Student: The target is a sulfurtransferase from Gammaproteobacteria, and the sequence shown may be only one domain of it.
Target sequence: MLAELARDEDGFLINRNQWSEGVAEAMALEDGLTLTASHWDIIYFMQAYYDEFNHQPNARLFARAIKKKLGAEKGASIYLYKLFPDGPLKYANKYAGLPIPPSCI
Starting minibinder, the first lead: NGEEDLSPEDRRELRRRLRRYRRFFQRLGRRNGRWYSEEEIDELMEDIREDLIEEYRERARRRRRQ

Predicted starting complex, target first:
């Protein structure tokens, strides 16, 4: 499945048109991660934000926007790292089929 | 020192961008079963407003340096 997709050296999709939930799950599994409903809430948020603004939120705004699970900005950051241990902004975008954020390069 | 330090053009752009952010979070809240209360949106909007004002102040500083 993934071997037939155009991906950069970090495993990000080059062509977003090839994205699907199945592709996202396969990319996450390759990284050792199983996507739960909580992961999907964040992935869909990132897609909606990018569709509206044509760029990603910065890390501060991202953490604040994901308040619904934790209620406080600090708690939101800890929660995000529990879901995406290797970097929530980078990997939420990877599994959303979006470009690597400039701050993550 | 909020908006008063900004040019009329920058202030109009700031207000337009703030409306777009508010609409986005309101729409997302409705779509996903109350992701955000109006109070939470107000708090987000104040944070965004502060960030954007500093962005416009930095733009103005760069313009003066030429």
């Amino acid at each position: 499945m993934l071997a037939e997709l155009a991906r950069d050296e970090d495993g990000f999709l080059i062509n977003r048109n090839q994205w699907s939930e199945g592709v996202a799950e396969a990319m996450a599994l390759e990284d050792g991660l199983t996507l739960t409903a909580s992961h999907w809430d964040i992935i869909y948020f990132m897609q909606a934000y990018y569709d509206e603004f044509n760029h990603q939120p910065n890390a501060r705004l991202f953490a604040r926007a994901i308040k619904k699970k934790l209620g406080a900005e600090k708690g939101a950051s800890i929660y995000l790292y529990k879901l995406f241990p290797d970097g929530p902004l980078k990997y939420a975008n990877k599994y959303a089929g979006l470009p690597i954020p400039p701050s993550c390069i | 020192n909020g908006e008063e330090d900004l040019s009329p053009e920058d202030r109009r752009e700031l207000r337009r961008r703030l409306r777009r952010y508010r609409r986005f979070f309101q729409r997302l809240g409705r779509r996903n079963g109350r992701w955000y209360s109006e109070e939470e949106i107000d708090e987000l909007m104040e944070d965004i407003r502060e960030d954007l004002i500093e962005e416009y102040r930095e733009r103005a500083r760069r313009r003066r340096r030429q």
Every structure and every binding outcome discussed here is computed, not measured, however plausible it looks.

Student: The first candidate carries R20A and Y21F in helix 1 and E40Y in helix 2. After these substitutions, how well is the binder predicted to bind?

Tutor: Probably far less well than before, so the starting design stays the current lead. In the lead, R20 forms a salt bridge with the target's E52, hydrogen-bonds to that residue's backbone and rests against F53. Y21 hydrogen-bonds to the target's Y49 and touches Y49 and F53, while E40 has no steady partner. With all three changed, the model finds no trustworthy pose. Alanine has no charge to offer E52 and phenylalanine has no hydroxyl, which may be part of the reason, but the three edits can't be separated.

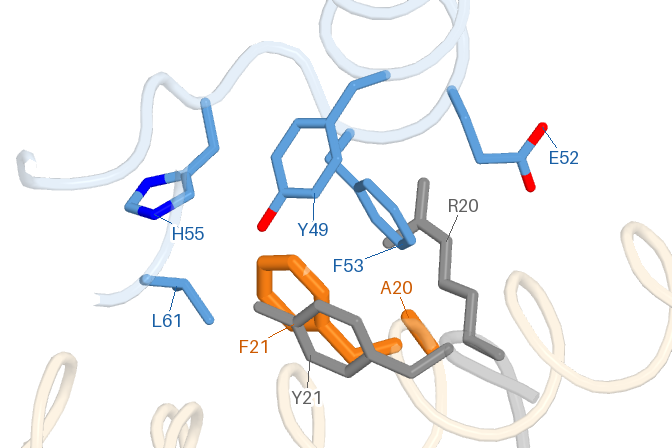
Close-up of R20A and Y21F near target residues Y49, E52 and F53, with the old side chains gray, the new ones orange and the target's residues blue. Throughout, dashed lines are the polar contacts of just the one model drawn; only those that persist from model to model count as bonds in the text.

Student: Next come R20F and R27K in helix 1, with L44M in helix 2. Would this candidate be predicted to bind better or worse than the current lead?

Tutor: Much worse, by prediction, and the lead is unchanged. R20 has the E52 and F53 contacts just described, R27 only grazes E52, and L44 lies against the target's R64 and A65. None of these can be placed reliably in the variant. Phenylalanine can't replace arginine's charge beside E52, a likely handicap. Lysine and methionine are milder changes, and their share is unknown.

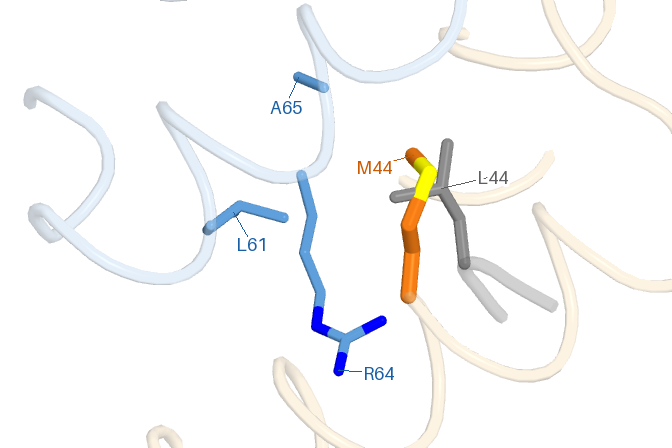
Close-up of L44M near target residues L61, R64 and A65.

Student: Then F24L in helix 1, with L28F and R31K in the loop after it. Do they raise, lower or preserve predicted binding?

Tutor: They lower it by a wide margin, so the lead stays. F24 is the lead's busiest hydrophobic residue, touching the target's F45, A48, Y49, E52 and F53. L28 sits against F45, and R31 comes only loosely near A48. The variant has no dependable pose. Leucine is smaller than phenylalanine and not aromatic, so it may fill that site poorly, though L28F changes the neighboring contact at the same time.

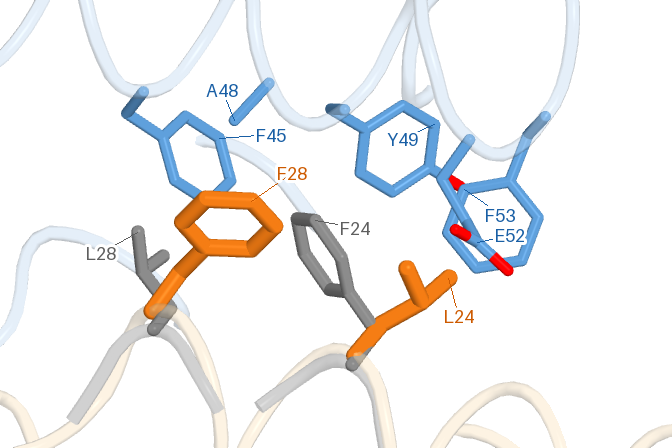
Close-up of F24L and L28F, laid onto the earlier design's pose, near target residues F45, A48, Y49, E52 and F53.

Student: What about R20V and F24L in helix 1 together with D47W in helix 2? How well should that bind?

Tutor: Probably far less well than the lead, which is kept. Besides the R20 and F24 contacts, this candidate alters D47, which forms a salt bridge with the target's R64. The model can't settle the altered interface. Valine and tryptophan are both uncharged, so two charge pairings lose their binder partner, a plausible cause that F24L prevents us from isolating.

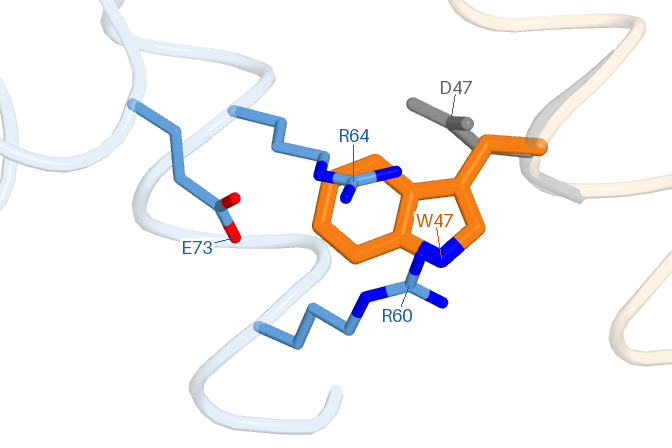
Close-up of D47W, laid onto the earlier design's pose, near target residues R60, R64 and E73.

Student: Now F24W in helix 1, Y36V in the loop and D47N in helix 2. Better or worse than the current lead?

Tutor: Predicted to be far worse, with no change of lead. F24 and D47 make the contacts already described, and Y36 hydrogen-bonds to the backbone of the target's A65 while resting on that residue. No reliable arrangement survives. Tryptophan stays aromatic but is bulkier, valine can't make the tyrosine's side-chain hydrogen bond, and asparagine lacks aspartate's charge. Any of these could matter.

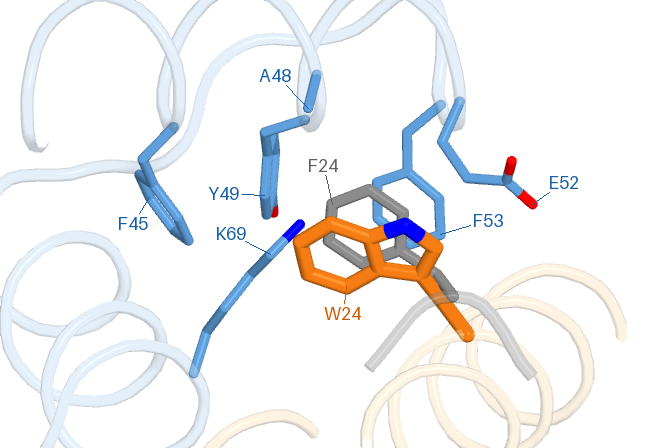
Close-up of F24W near target residues F45, A48, Y49, E52, F53 and K69.

Student: The next set is F25I in helix 1, with E40K and I48T in helix 2. Does it raise, lower or preserve predicted binding?

Tutor: It lowers it greatly, and the lead holds. F25 makes only slight contact with the target's F45 and A65, E40 has no steady contact, and I48 sits against L61. The variant's pose is too uncertain to read. Threonine is more polar than isoleucine, so it probably suits L61 less well, but the contacts alone don't explain so large a drop.

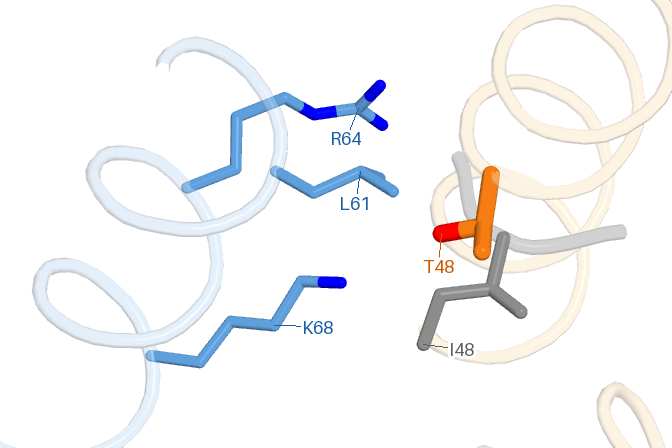
Close-up of I48T near target residues L61, R64 and K68.

Student: Take Y21S and R27N in helix 1, plus L28K in the loop. How well is this one expected to bind?

Tutor: Probably much less well than before, so nothing is carried forward. Y21 contacts Y49 and F53, R27 lies loosely by E52, and L28 covers F45. The model offers no placement worth trusting. Serine is far smaller than tyrosine, and lysine puts a charge beside the greasy F45. Both look unfavorable, and they arrive together.

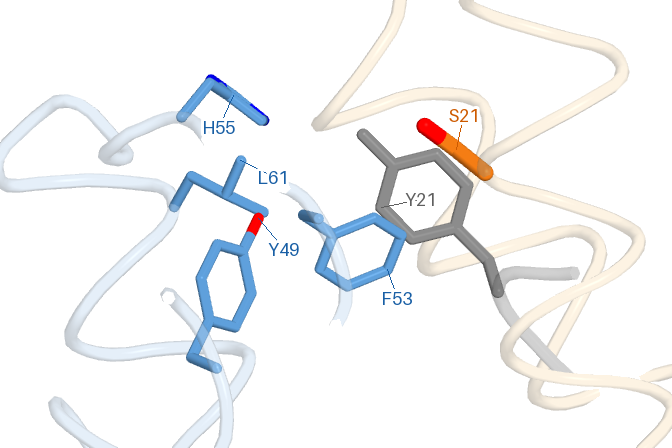
Close-up of Y21S near target residues Y49, F53, H55 and L61.

Student: Y21A, F24S and F25L all fall in helix 1. Would that candidate bind better or worse than the current lead?

Tutor: Far worse, according to the prediction, and the lead remains. Y21 and F24 both touch the target's Y49 and F53, and F25 sits lightly by F45 and A65. Their replacements have no well-defined positions. Three aromatic rings disappear at once, so lost hydrophobic surface is the likely problem, without showing which ring counts most.

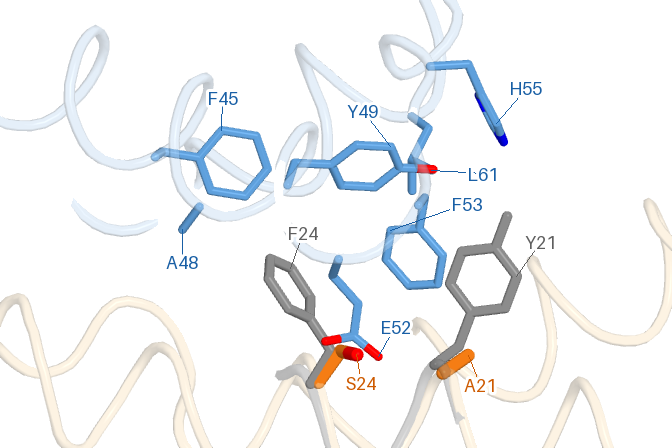
Close-up of Y21A and F24S, laid onto the earlier design's pose, near target residues F45, A48, Y49, E52, F53, H55 and L61.

Student: These look gentler: R20K and F24I in helix 1, and L28M in the loop. Do they raise, lower or preserve predicted binding?

Tutor: They still lower it sharply, and the lead is kept. Lysine preserves the positive charge facing E52, and methionine keeps a hydrophobic side chain near F45, yet the model loses confidence in the whole interface. Isoleucine does lack the ring of F24, which may contribute. The contacts don't identify the culprit.

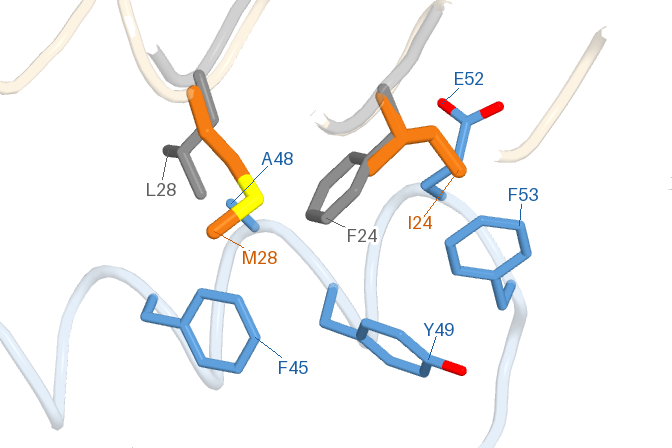
Close-up of F24I and L28M, laid onto the earlier design's pose, near target residues F45, A48, Y49, E52 and F53.

Student: Now Y21L in helix 1, L28E in the loop and L44I in helix 2. How well should the binder bind?

Tutor: Probably far less well than the lead, which stays in place. Y21 gives up its hydrogen bond to Y49, since leucine's side chain can't form one, and L28E sets a negative charge where leucine met F45. L44I is subtler, beside R64 and A65. The pose is again unreliable, and the polarity changes are only a likely explanation.

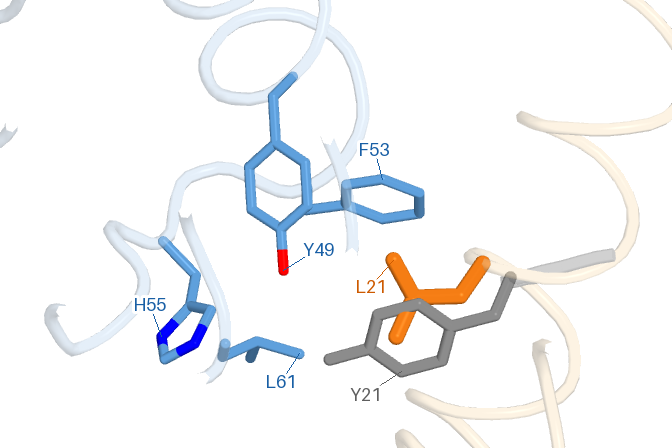
Close-up of Y21L near target residues Y49, F53, H55 and L61.

Student: Next, R20Q and Y21H in helix 1, with E40N in helix 2. Better or worse than the current lead?

Tutor: Better, by prediction, so all three substitutions are carried forward. Q20 gives up the salt bridge but hydrogen-bonds to both the side chain and backbone of E52, and still touches F53. H21 retains the hydrogen bond to Y49 and the contacts with Y49 and F53. N40 now meets the target's K68, where E40 had no steady contact. Elsewhere, Y36 gains K69, E43 gains K68, and W35 loses I66. Swapping in polar side chains that still hydrogen-bond may explain the gain, but no single edit can claim it.

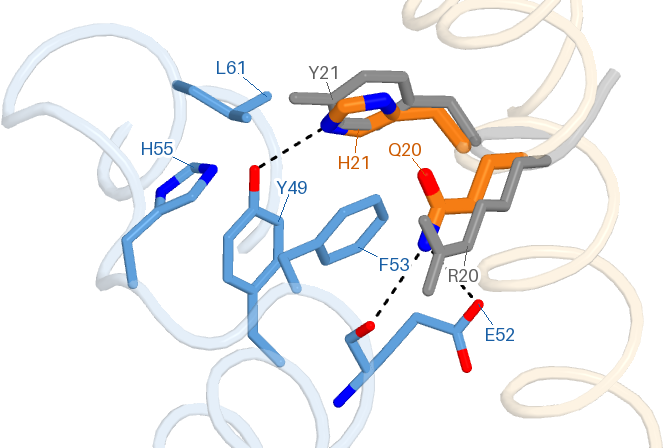
Close-up of R20Q and Y21H near target residues Y49, E52, F53, H55 and L61.

Student: From that new lead, try Q20R in helix 1, with L44R and I48Y in helix 2. Do these raise, lower or preserve predicted binding?

Tutor: They lower it heavily, so the lead keeps Q20, L44 and I48. Q20R restores the starting residue, which had a clear place in the original interface. L44 now touches R64, A65 and K68, and I48 still touches L61. In the variant none is placed with confidence. An arginine at 44 would sit near the target's positive R64 and K68, so repulsion is a reasonable suspicion, not a proven cause.

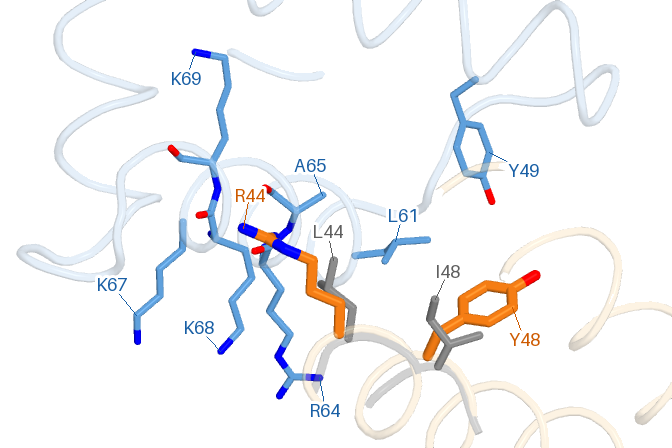
Close-up of L44R and I48Y, laid onto the earlier design's pose, near target residues Y49, L61, R64, A65, K67, K68 and K69.

Student: Then G2S near the start of the chain, with N32D and W35A in the loop between the helices. How well is this candidate expected to bind?

Tutor: Probably better than before, and all three substitutions join the lead. Position 2 has no steady contact before or after. N32 had none either, but D32 forms a salt bridge with the target's K69. W35 touched D41 and K69, and A35 touches nothing steadily. In helix 2, D47 gains a salt bridge with R60, as does E50. Opposite charges probably help, and the loss of tryptophan's contacts is evidently tolerated in this combination.

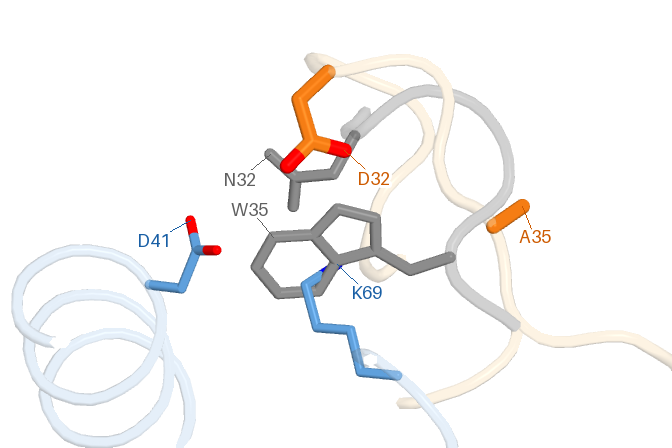
Close-up of N32D and W35A near target residues D41 and K69.

Student: On the updated lead, F25L and R27H change helix 1, and E43D changes helix 2. Better or worse?

Tutor: Far worse in the prediction, so none is kept. In this lead, F25 rests on F45 and A65, R27 forms a salt bridge with E52, and E43 forms one with K68. The variant yields no believable pose. Histidine is mostly neutral at ordinary pH, so it may serve E52 poorly. Aspartate keeps the charge but is shorter, and its effect can't be singled out.

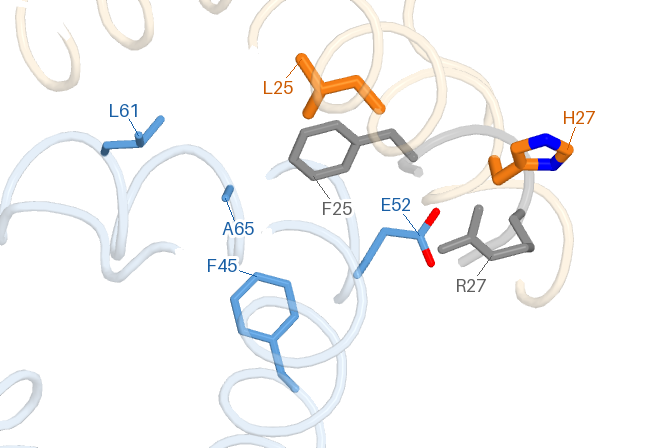
Close-up of F25L and R27H near target residues F45, E52, L61 and A65.

Student: What of R17V in helix 1, with N40E and D47E in helix 2? Do they raise, lower or preserve predicted binding?

Tutor: They lower it by a large amount, and the lead is unchanged. Here the pose can still be read. V17 loses a faint contact with the target's H55, and E40 meets K68 only slightly. E47 keeps its salt bridge with R64 but loses R60. Meanwhile D51 gains contacts with R60 and R64, whereas R34 loses its salt bridge with D41 and Y36 no longer rests on A65. Glutamate's extra length may disturb the acid pairing, but these shifts don't fully account for the size of the drop.

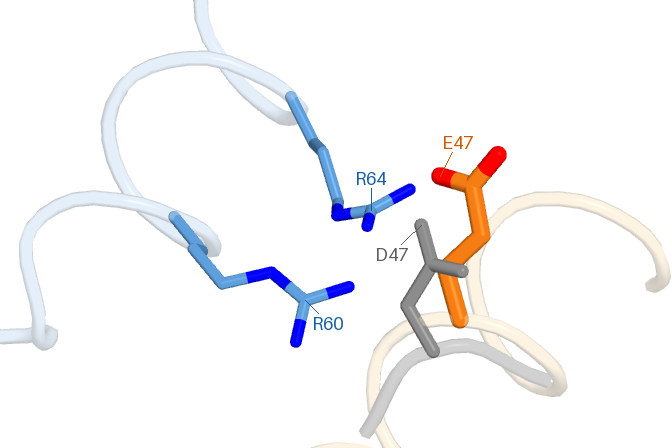
Close-up of D47E near target residues R60 and R64.

Student: Three prolines now: R34P in the loop, with L44P and E50P in helix 2. How well should this bind?

Tutor: Probably far less well than the lead, which stands. R34 pairs with the target's D41 though it lies close to the like-charged K69, L44 covers R64, A65 and K68, and E50 pairs with R60. No dependable interface remains. Proline tends to disrupt helices, so two of them in helix 2 are a likely cause, alongside the lost charges.

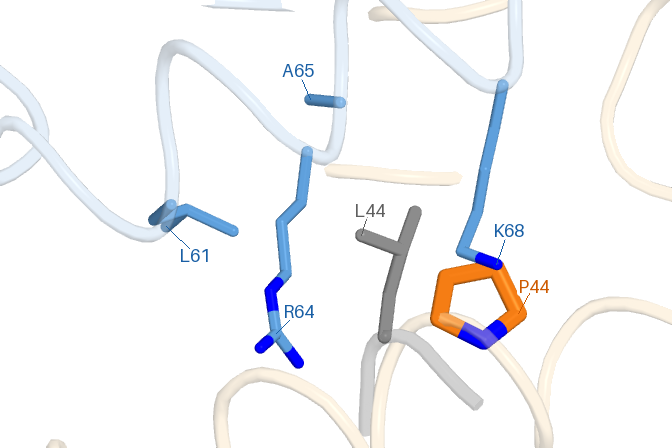
Close-up of L44P, laid onto the earlier design's pose, near target residues L61, R64, A65 and K68.

Student: And F25V and R27L in helix 1, with E43I in helix 2: better or worse than the current lead?

Tutor: Much worse, as predicted, so the lead is retained. F25 loses its ring beside F45 and A65, while R27 and E43 lose the charges that pair with E52 and K68. The model can't place the replacements confidently. Removing both charges probably hurts, but the valine change is tied up with them.

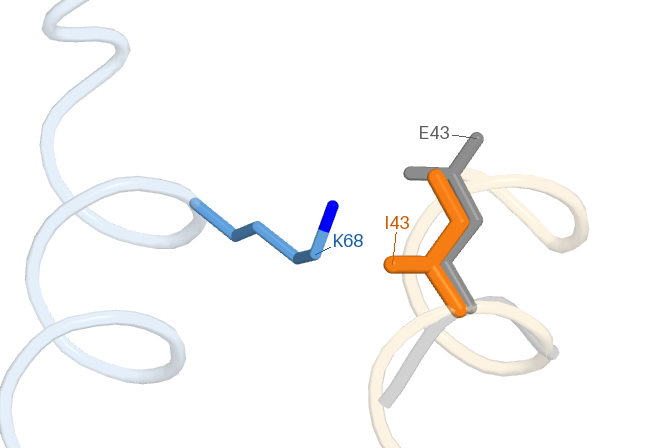
Close-up of E43I, laid onto the earlier design's pose, near target residue K68.

Student: Which design ends up best overall?

Tutor: The one carrying R20Q, Y21H, E40N, G2S, N32D and W35A, which is predicted to bind better than the starting design.
Final sequence: NSEEDLSPEDRRELRRRLRQHRRFFQRLGRRDGRAYSEENIDELMEDIREDLIEEYRERARRRRRQ

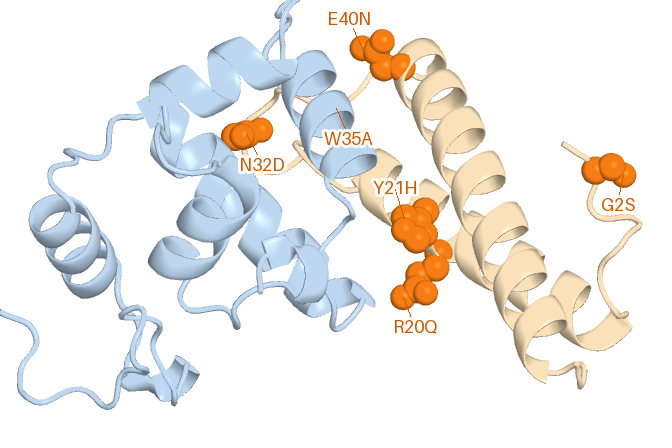
The whole final complex, with the target pale blue, the binder pale orange and the side chains that differ from the start shown as orange spheres.

Student: So what does this target want from a binder?

Tutor: The predictions favor a greasy core edged with matched charges. In helix 1, F24 fills the site lined by the target's F45, A48, Y49, E52 and F53, and every set replacing it with leucine, isoleucine, tryptophan or serine fares far worse. F25 and L28 also seem best left alone beside F45, as do L44 and I48 in helix 2, near A65 and L61.

Position 20 wants a polar side chain that can reach E52. Glutamine is in the best design and arginine works in the starting one, but lysine falls within a losing set. Position 21 favors a ring that can hydrogen-bond to Y49, as histidine and tyrosine do. Y36 is worth keeping for A65.

Around the edge, the target's R60, R64, K68 and K69 favor acids: D47, E50 and D51 toward R60, with D47 also reaching R64, E43 toward K68, and D32 toward K69. Exact length may matter, since sets with D47E or E43D fail. R27 and R34 answer the target's acidic E52 and D41. Position 35 doesn't appear to need its tryptophan.

What to avoid is charge at position 28, added positive charge at 44, and proline within helix 2. Since every candidate combined three edits, these are leanings about single positions, not isolated effects.